# Mutating an antibody against the ubiquitin-like domain of parkin

The target was the ubiquitin-like domain of parkin, an E3 ubiquitin-protein ligase, from Drosophila melanogaster. The site comprised two helical stretches and their neighbouring loops, and the binder was an antibody Fv.

Target sequence: LSIYVKTNTGKTLTVNLEPQWDIKNVKELVAPQLGLQPDDLKIIFAGKELSDATTIEQCDLGQQSVLHAI

Starting antibody: VH: EVQLVQSGAEVKKPGESLKISCKGSGYDFTKFKYGWVRQMPGKGLEWMGLINPYFGRAEYSPSFQGQVTISADKSITTAYLQWSSLKASDTAMYYCARVGGRSPGELDSWGQGTLVTVSS VL: DIVMTQTPLSSPVTLGQPASISCRSSQSLLHSNGNNYLSWLQQRPGQPPRLLIYEASNRASGVPDRFSGSGAGTDFTLKISRVEAEDVGVYYCMQGLNRLWTFGGGTKVEIK

This is the structural model for those sequences.
């Protein structure tokens, strides 16, 4: 599953996710590219913050969906 | 068929090191996370921590942070639980479990257990 | 830590009669996506645990329909509609809401 992560700085990252991974794993992919720790990020989809424990499959994401990292 | 096969029972003395294994087969090992569960004799289940082998990073329950090392080798589809210096209180059954893809709490496959006995 | 409290500690049941096991969490297990992250496990004597129920009410593959889960938020129930001899064992609830997962203390089901 290929999706976009937009940051509050305007940067857009492309990430490839497995359905069984979770939002903590998204943070692990993104945080190093921003010079942050995973715990410093919140992941937003469709206006709602996703918890670390939520699996990618449970997020109802499609190819090229957009997540927001803040 | 999804299988988790653990290494055999161990009899150790206090102060010795130990590394026990959990080999996954019948599926793509790196798509899942793996947890370790302790069951002391006659007691209930205790969560020790988990690992996602793709990232290689483990997370620990506070009671086990600094007490054990959880690791994985994705090239041989194996997760590990390791002690640098065993104590008699480490005597227990240790299970590995796979975190299923539909829910974070879905421990959908379990190893047969590894009995670790630590005595002088 | 989310504390999981199970009742009863022991549940002796006549064969063919129902059994009901309660699990209460110290915090709501309801996620904003609408799911309750509560699982039930069965451990038969001398065996590893086995997943029975995930997300409060979904039966895992191969689990007979006499097992059912219900509840939401902080209060959950596992029911066995007609207890069979093979159902003897210890049942645990488990929360999966955060990555620090915790188990209930277990409920022993036995035939009286």

All structures and binding changes were computed from models of the interface, not measured. Numbering is sequential along each chain, and each variant was made from, and compared with, the best design so far.

## Heavy-chain P to M at position 104

The predicted effect of this CDR-H3 mutation on binding was neutral. Proline had rested against target T55 and Q58, whereas the longer, flexible methionine reached target A53. One contact apparently made up for the others, and the starting design was retained.

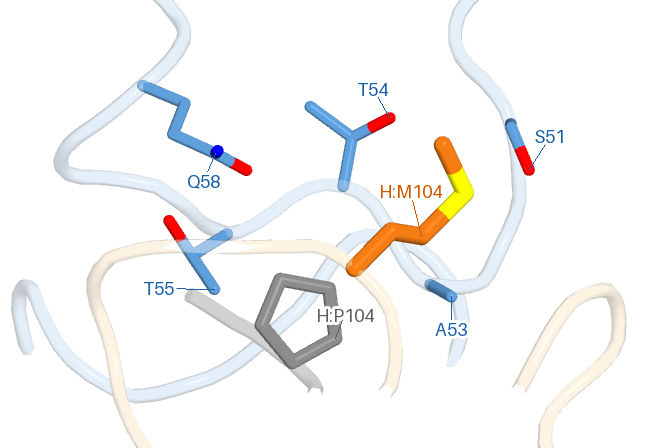
Heavy-chain P to M at position 104, with the old side chain gray, the new one orange, and target residues including A53, T55 and Q58 blue. Each close-up shows one of several predicted models, with close polar atoms joined by dashes; only those that persist from model to model count as bonds in the text.

## Heavy-chain F to V at position 32

Predicted binding by this CDR-H1 variant resembled that of the starting design. The phenylalanine ring had lain against target Q20, while the shorter valine made no lasting contact. That packing seemed to contribute little here, and the mutation was not kept.

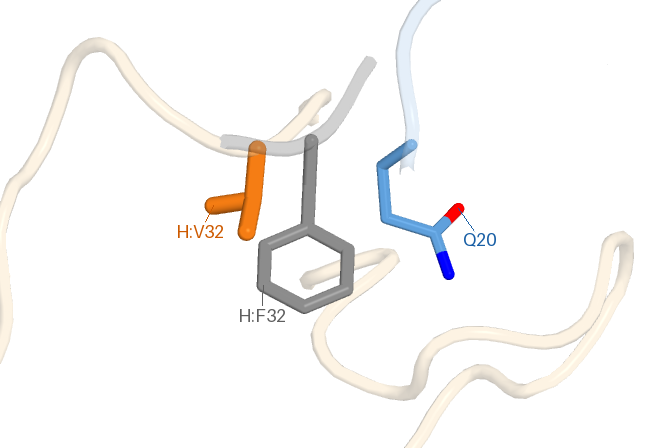
Heavy-chain F to V at position 32, beside target Q20.

## Heavy-chain P to A at position 104

Put simply, alanine here was predicted to make the antibody stick more tightly. It only grazed target T55, E57 and Q58, where proline had packed against T55 and Q58, so added contact did not explain the gain. Removing the proline ring may have let CDR-H3 settle more comfortably. Heavy-chain A104 was carried forward.

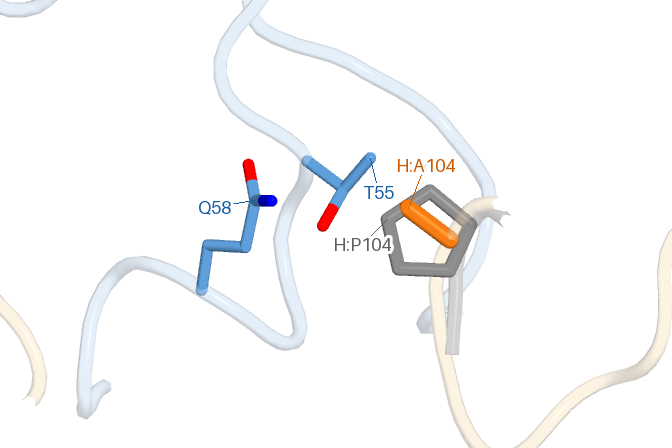
Heavy-chain P to A at position 104 near target T55 and Q58, with the old binder laid onto the new pose.

## Heavy-chain Y to A at position 54

The antibody bearing this CDR-H2 mutation was expected to stick about as well as the best design so far. Alanine still packed against target W21, as tyrosine had, suggesting that this contact did not need a large ring. Tyrosine stayed.

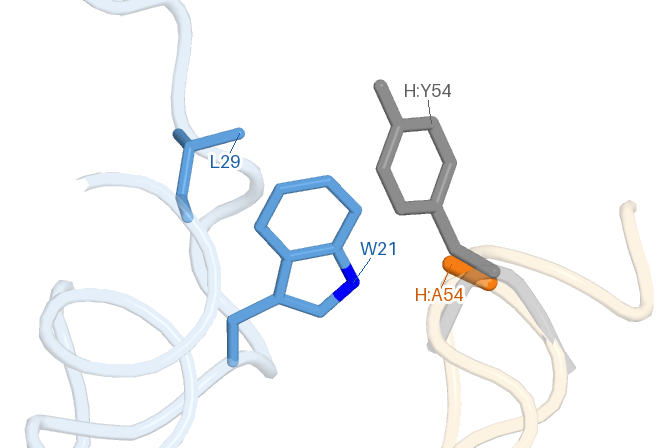
Heavy-chain Y to A at position 54, with target W21 and L29.

## Heavy-chain Y to I at position 54 and S to K at 103; light-chain H to S at 31 and N to T at 33

Under these four mutations, the modelled interface became weaker. Previously, heavy-chain Y54 had leaned on target W21 and light-chain H31 on target Q58, while heavy-chain S103 and light-chain N33 skimmed the region around target E57. The variant could not be placed reliably, so no single mutation could be blamed, and all were dropped.

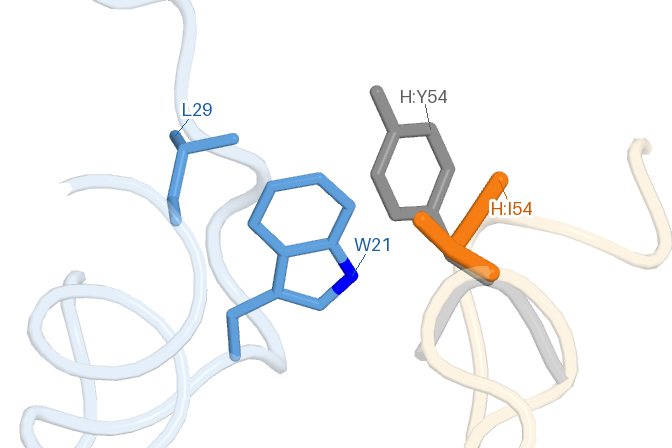
Heavy-chain Y to I at position 54, with target W21 and L29.

## Heavy-chain K to N at position 31

Here a CDR-H1 lysine became asparagine, and predicted binding was greatly diminished. Lysine had lain along target E18 while its backbone hydrogen-bonded to target Q20. No trustworthy pose emerged for the variant, but a short, neutral side chain plausibly suited the acidic E18 less than a long, positive one. Lysine was retained.

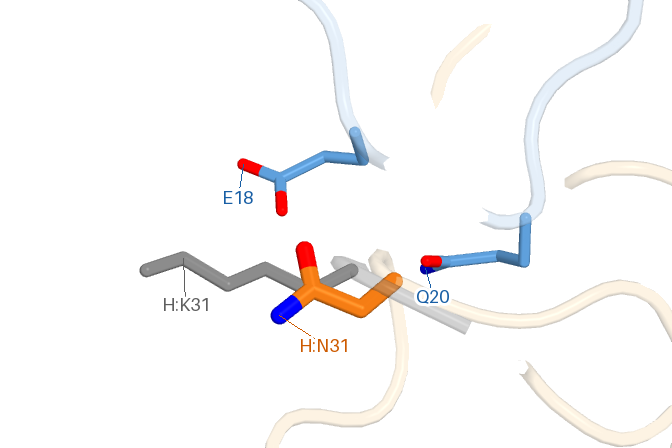
Heavy-chain K to N at position 31, near target E18 and Q20.

## Heavy-chain F to Y at position 55

The computed effect of this CDR-H2 mutation on binding was strongly negative. Phenylalanine had nestled among target W21, N25, E28 and L29. Tyrosine adds only a hydroxyl, which may have been crowded or buried without a partner, although the variant's pose was too uncertain to tell. It was discarded.

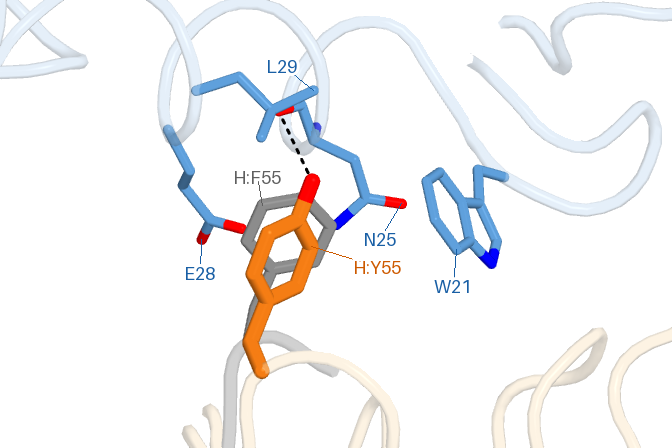
Heavy-chain F to Y at position 55, among target W21, N25, E28 and L29.

## Heavy-chain G to R at position 101; light-chain N to D at 33

Predicted binding by this double variant trailed that of the best design so far. Heavy-chain G101 had brushed target P19 and Q20, and light-chain N33 had brushed target E57 and Q58. Arginine might have crowded CDR-H3, or aspartate might have repelled target E57, but without a dependable pose both remained guesses. Neither mutation was kept.

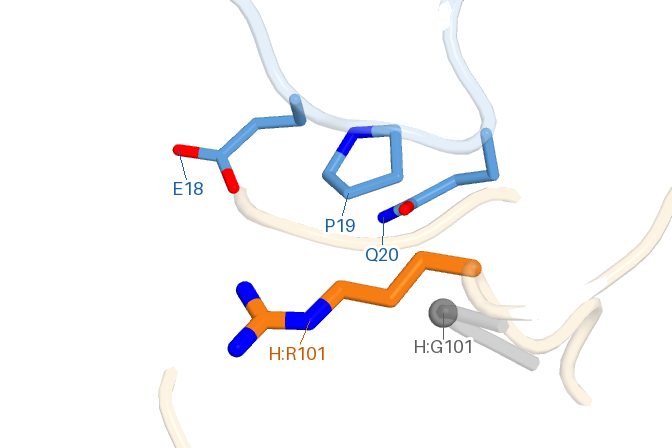
Heavy-chain G to R at position 101 near target E18, P19 and Q20, with the variant laid onto the earlier design's pose.

## Heavy-chain N to W at position 52

In plain terms, tryptophan at this CDR-H2 position made the antibody stick more tightly in the prediction. Asparagine had hydrogen-bonded to target N25. Tryptophan preserved a bond to that residue and also packed against both it and target W21. The indole, which combines a hydrogen-bond donor with a broad face, probably helped by covering more surface. It was carried forward alongside heavy-chain A104.

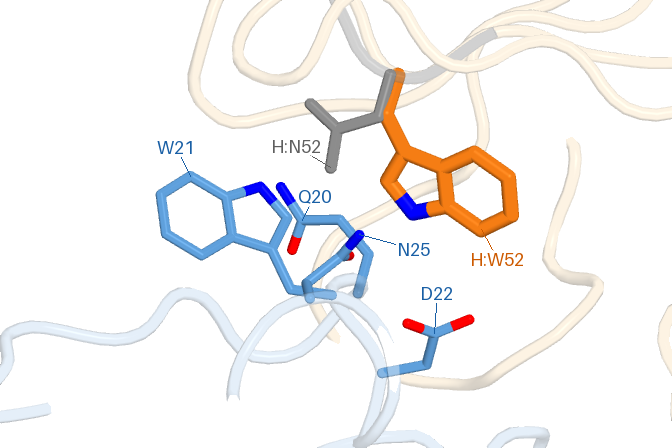
Heavy-chain N to W at position 52, with target Q20, W21, D22 and N25.

## Heavy-chain R to Q at position 57

The antibody bearing this CDR-H2 mutation was predicted to stick far worse than the best design so far. Arginine had formed salt bridges with target D22 and E28 and lain against target K24 and E28. The variant had no reliable pose, but losing a positive charge between two carboxylates was a likely cause. Arginine stayed.

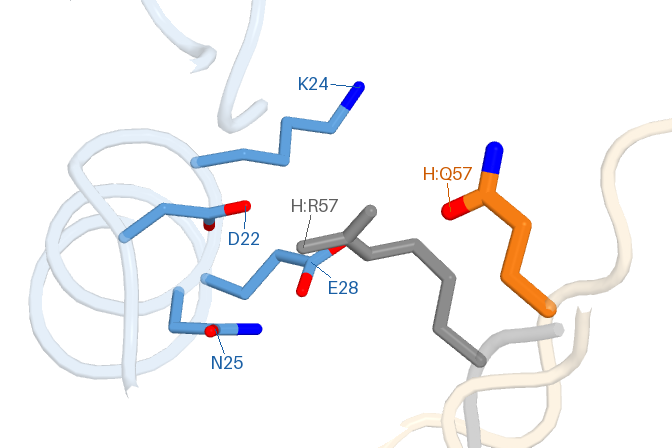
Heavy-chain R to Q at position 57, with target D22, K24, N25 and E28.

## Heavy-chain K to Y at position 33, W to N at 52, G to N at 56 and G to T at 101

With these four mutations, the interface was predicted to weaken. Heavy-chain K33 had packed against target Q20 and hydrogen-bonded to its backbone. Tyrosine instead lay against target Q20 and W21 and bonded to N25. Heavy-chain N52 only skimmed target W21 and N25, giving up the tryptophan's packing and hydrogen bond.

Heavy-chain position 56 still made no steady contact, and 101 still grazed target P19 and Q20. Light-chain R99 left target A53 and gained contacts with D22 and the Q20 backbone. The losses at heavy-chain position 52 may have outweighed the gains, though that mutation was not isolated. The set was dropped.

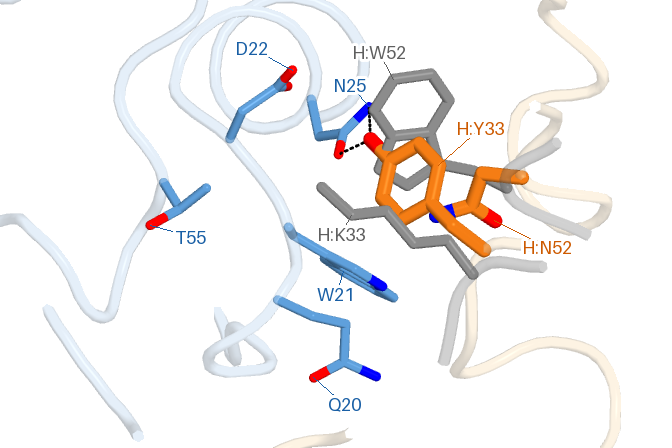
Heavy-chain K to Y at position 33 and W to N at 52, near target Q20, W21 and N25.

## Heavy-chain T to V at position 30, Y to F at 54, R to Y at 57 and R to K at 102

Here all three heavy-chain CDRs were mutated, and computed binding was sharply diminished. Heavy-chain T30 and R102 had made only glancing contacts, with target W21 and E57 respectively, and heavy-chain Y54 had rested on W21. The new contacts could not be established. Losing the salt bridges of heavy-chain R57 was the chief suspect, given the earlier glutamine result. Nothing was carried forward.

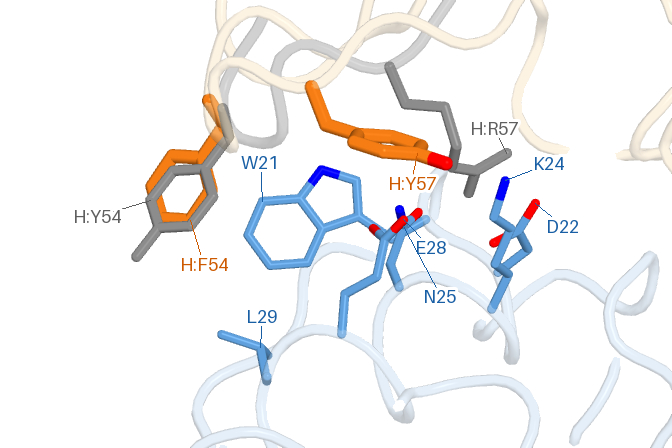
Heavy-chain R to Y at position 57 and Y to F at 54, near target W21, D22 and E28.

## Heavy-chain F to Y at position 32; light-chain Y to Q at 37

The predicted effect of this pair on binding was strongly positive. Heavy-chain Y32 lay against target Q20, as phenylalanine had. In CDR-L1, light-chain Y37 had hydrogen-bonded to target E57 and packed against E57 and Q58, whereas the slimmer glutamine hydrogen-bonded to Q58.

Elsewhere, heavy-chain K33 gained packing against target N25, the backbone of heavy-chain G101 bonded to target T55, and heavy-chain A104 met target A53. Removing the light-chain ring may have let CDR-H3 seat more closely, but the credit belonged to the pair. Both mutations joined the best design so far.

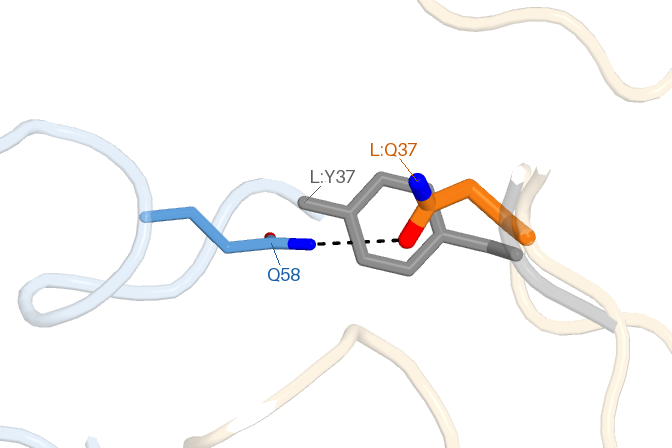
Light-chain Y to Q at position 37 beside target Q58, with the old binder laid onto the new pose.

## Heavy-chain K to N at position 33, W to N at 52, F to M at 55 and V to L at 99

Modelled binding by this variant surpassed that of the best design so far. Heavy-chain N33 gave up the lysine's salt bridge to target D22 but kept a hydrogen bond to target N25. Heavy-chain W52 had spread across target W21, N25, E28 and L29, whereas asparagine concentrated on N25, packing and hydrogen-bonding there. Heavy-chain M55 kept the phenylalanine's contacts with target E28 and L29 and added N25. Heavy-chain L99, like valine, hardly reached target Q20.

Heavy-chain T30 gained a backbone hydrogen bond to target W21, and heavy-chain E59 a salt bridge to target K24. Lost were the heavy-chain K31 backbone bond to target Q20, the heavy-chain R57 salt bridge to target E28, and light-chain R99's packing against target D52.

Amides can both donate and accept hydrogen bonds, so two asparagines and a pliable methionine may have fitted around target N25 as a unit. All four mutations were kept.

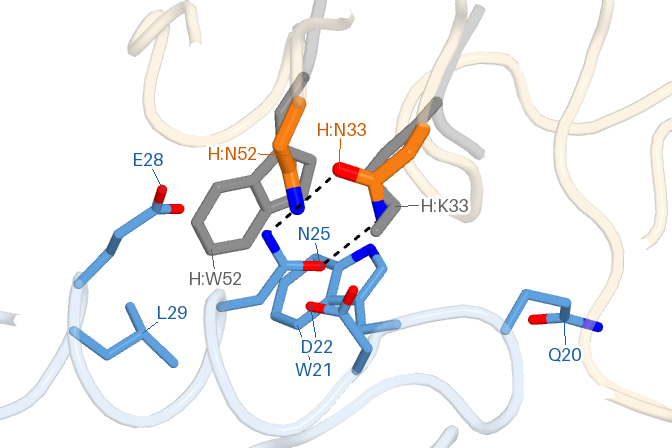
Heavy-chain W to N at position 52 and K to N at 33, near target W21, D22 and N25.

## Heavy-chain Y to F at position 32, N to K at 33, M to F at 55 and L to V at 99

Simply put, these four reversions were predicted to make the antibody stick less tightly. Heavy-chain F32 still packed against target Q20, and heavy-chain V99 still grazed it. Heavy-chain K33 exchanged the bond to target N25 for a salt bridge to D22 and a bond to the Q20 backbone, while heavy-chain F55 added contact with target W21.

Light-chain R99 regained target D52, but heavy-chain K31 lost its backbone bond to target W21, heavy-chain R57 its packing against target E28, and heavy-chain E59 its salt bridge to target K24. Local gains apparently came at the expense of the wider fit, and the reversions were discarded.

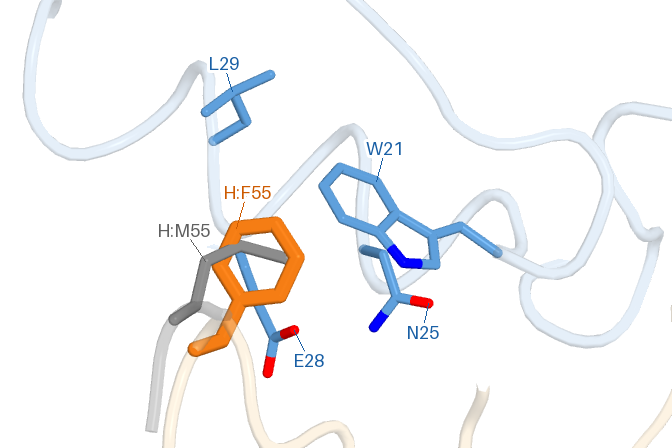
Heavy-chain M to F at position 55, among target W21, N25, E28 and L29.

## Heavy-chain A to K at position 104

The antibody bearing lysine here was expected to stick worse than the best design so far. Alanine had sat against target A53, but lysine found no stable partner. Hydrogen bonds from the heavy-chain G101 backbone to target T55 and from light-chain E55 to target Q58 disappeared, although packing elsewhere picked up target D52, E57 and Q58. The long, charged side chain probably unseated CDR-H3, and alanine stayed.

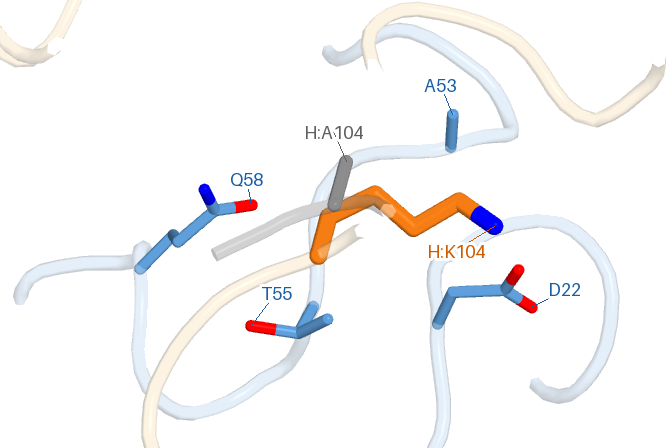
Heavy-chain A to K at position 104, with target D22, A53, T55 and Q58.

## The resulting design and what the predictions favored

The best design overall was: VH: EVQLVQSGAEVKKPGESLKISCKGSGYDFTKYNYGWVRQMPGKGLEWMGLINPYMGRAEYSPSFQGQVTISADKSITTAYLQWSSLKASDTAMYYCARLGGRSAGELDSWGQGTLVTVSS VL: DIVMTQTPLSSPVTLGQPASISCRSSQSLLHSNGNNQLSWLQQRPGQPPRLLIYEASNRASGVPDRFSGSGAGTDFTLKISRVEAEDVGVYYCMQGLNRLWTFGGGTKVEIK

It carried heavy-chain F to Y at position 32, K to N at 33, F to M at 55, V to L at 99 and P to A at 104, plus light-chain Y to Q at 37. Heavy-chain position 52 had returned to asparagine. Its interface was modelled with confidence, and it was predicted to bind far better than the starting antibody.

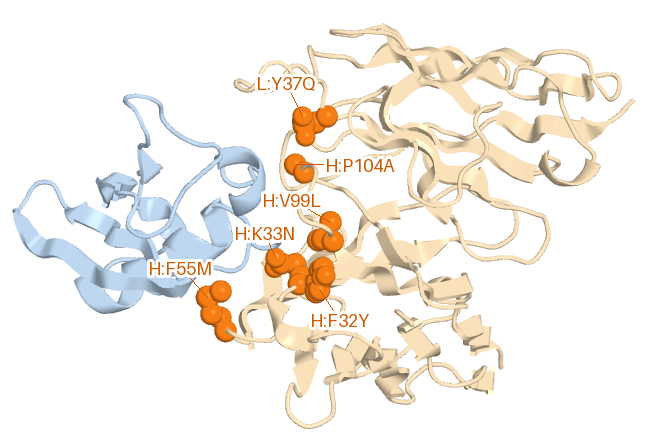
The whole final complex, with the target pale blue, the binder pale orange and the side chains that differ from the start as orange spheres.

Around target N25, the predictions favored hydrogen-bonding amides at heavy-chain positions 33 and 52, together with a flexible, nonpolar side chain at 55 reaching target E28 and L29. Context mattered, since tryptophan at 52 had been preferred in an earlier background. They also favored long, positive side chains at heavy-chain 31 and 57, beside target E18 and E28. Salt bridges from heavy-chain E59 to target K24 and from light-chain R99 to target D22 completed this region, though neither was tested by mutation.

Along target A53 to Q58, they favored a small residue at heavy-chain 104 and glutamine at light-chain 37, the latter tested only with tyrosine at heavy-chain 32. The ring at heavy-chain 54 appeared dispensable. The clearest things to avoid, all on the heavy chain, were neutral replacements at 31 or 57, tyrosine at 55 and lysine at 104.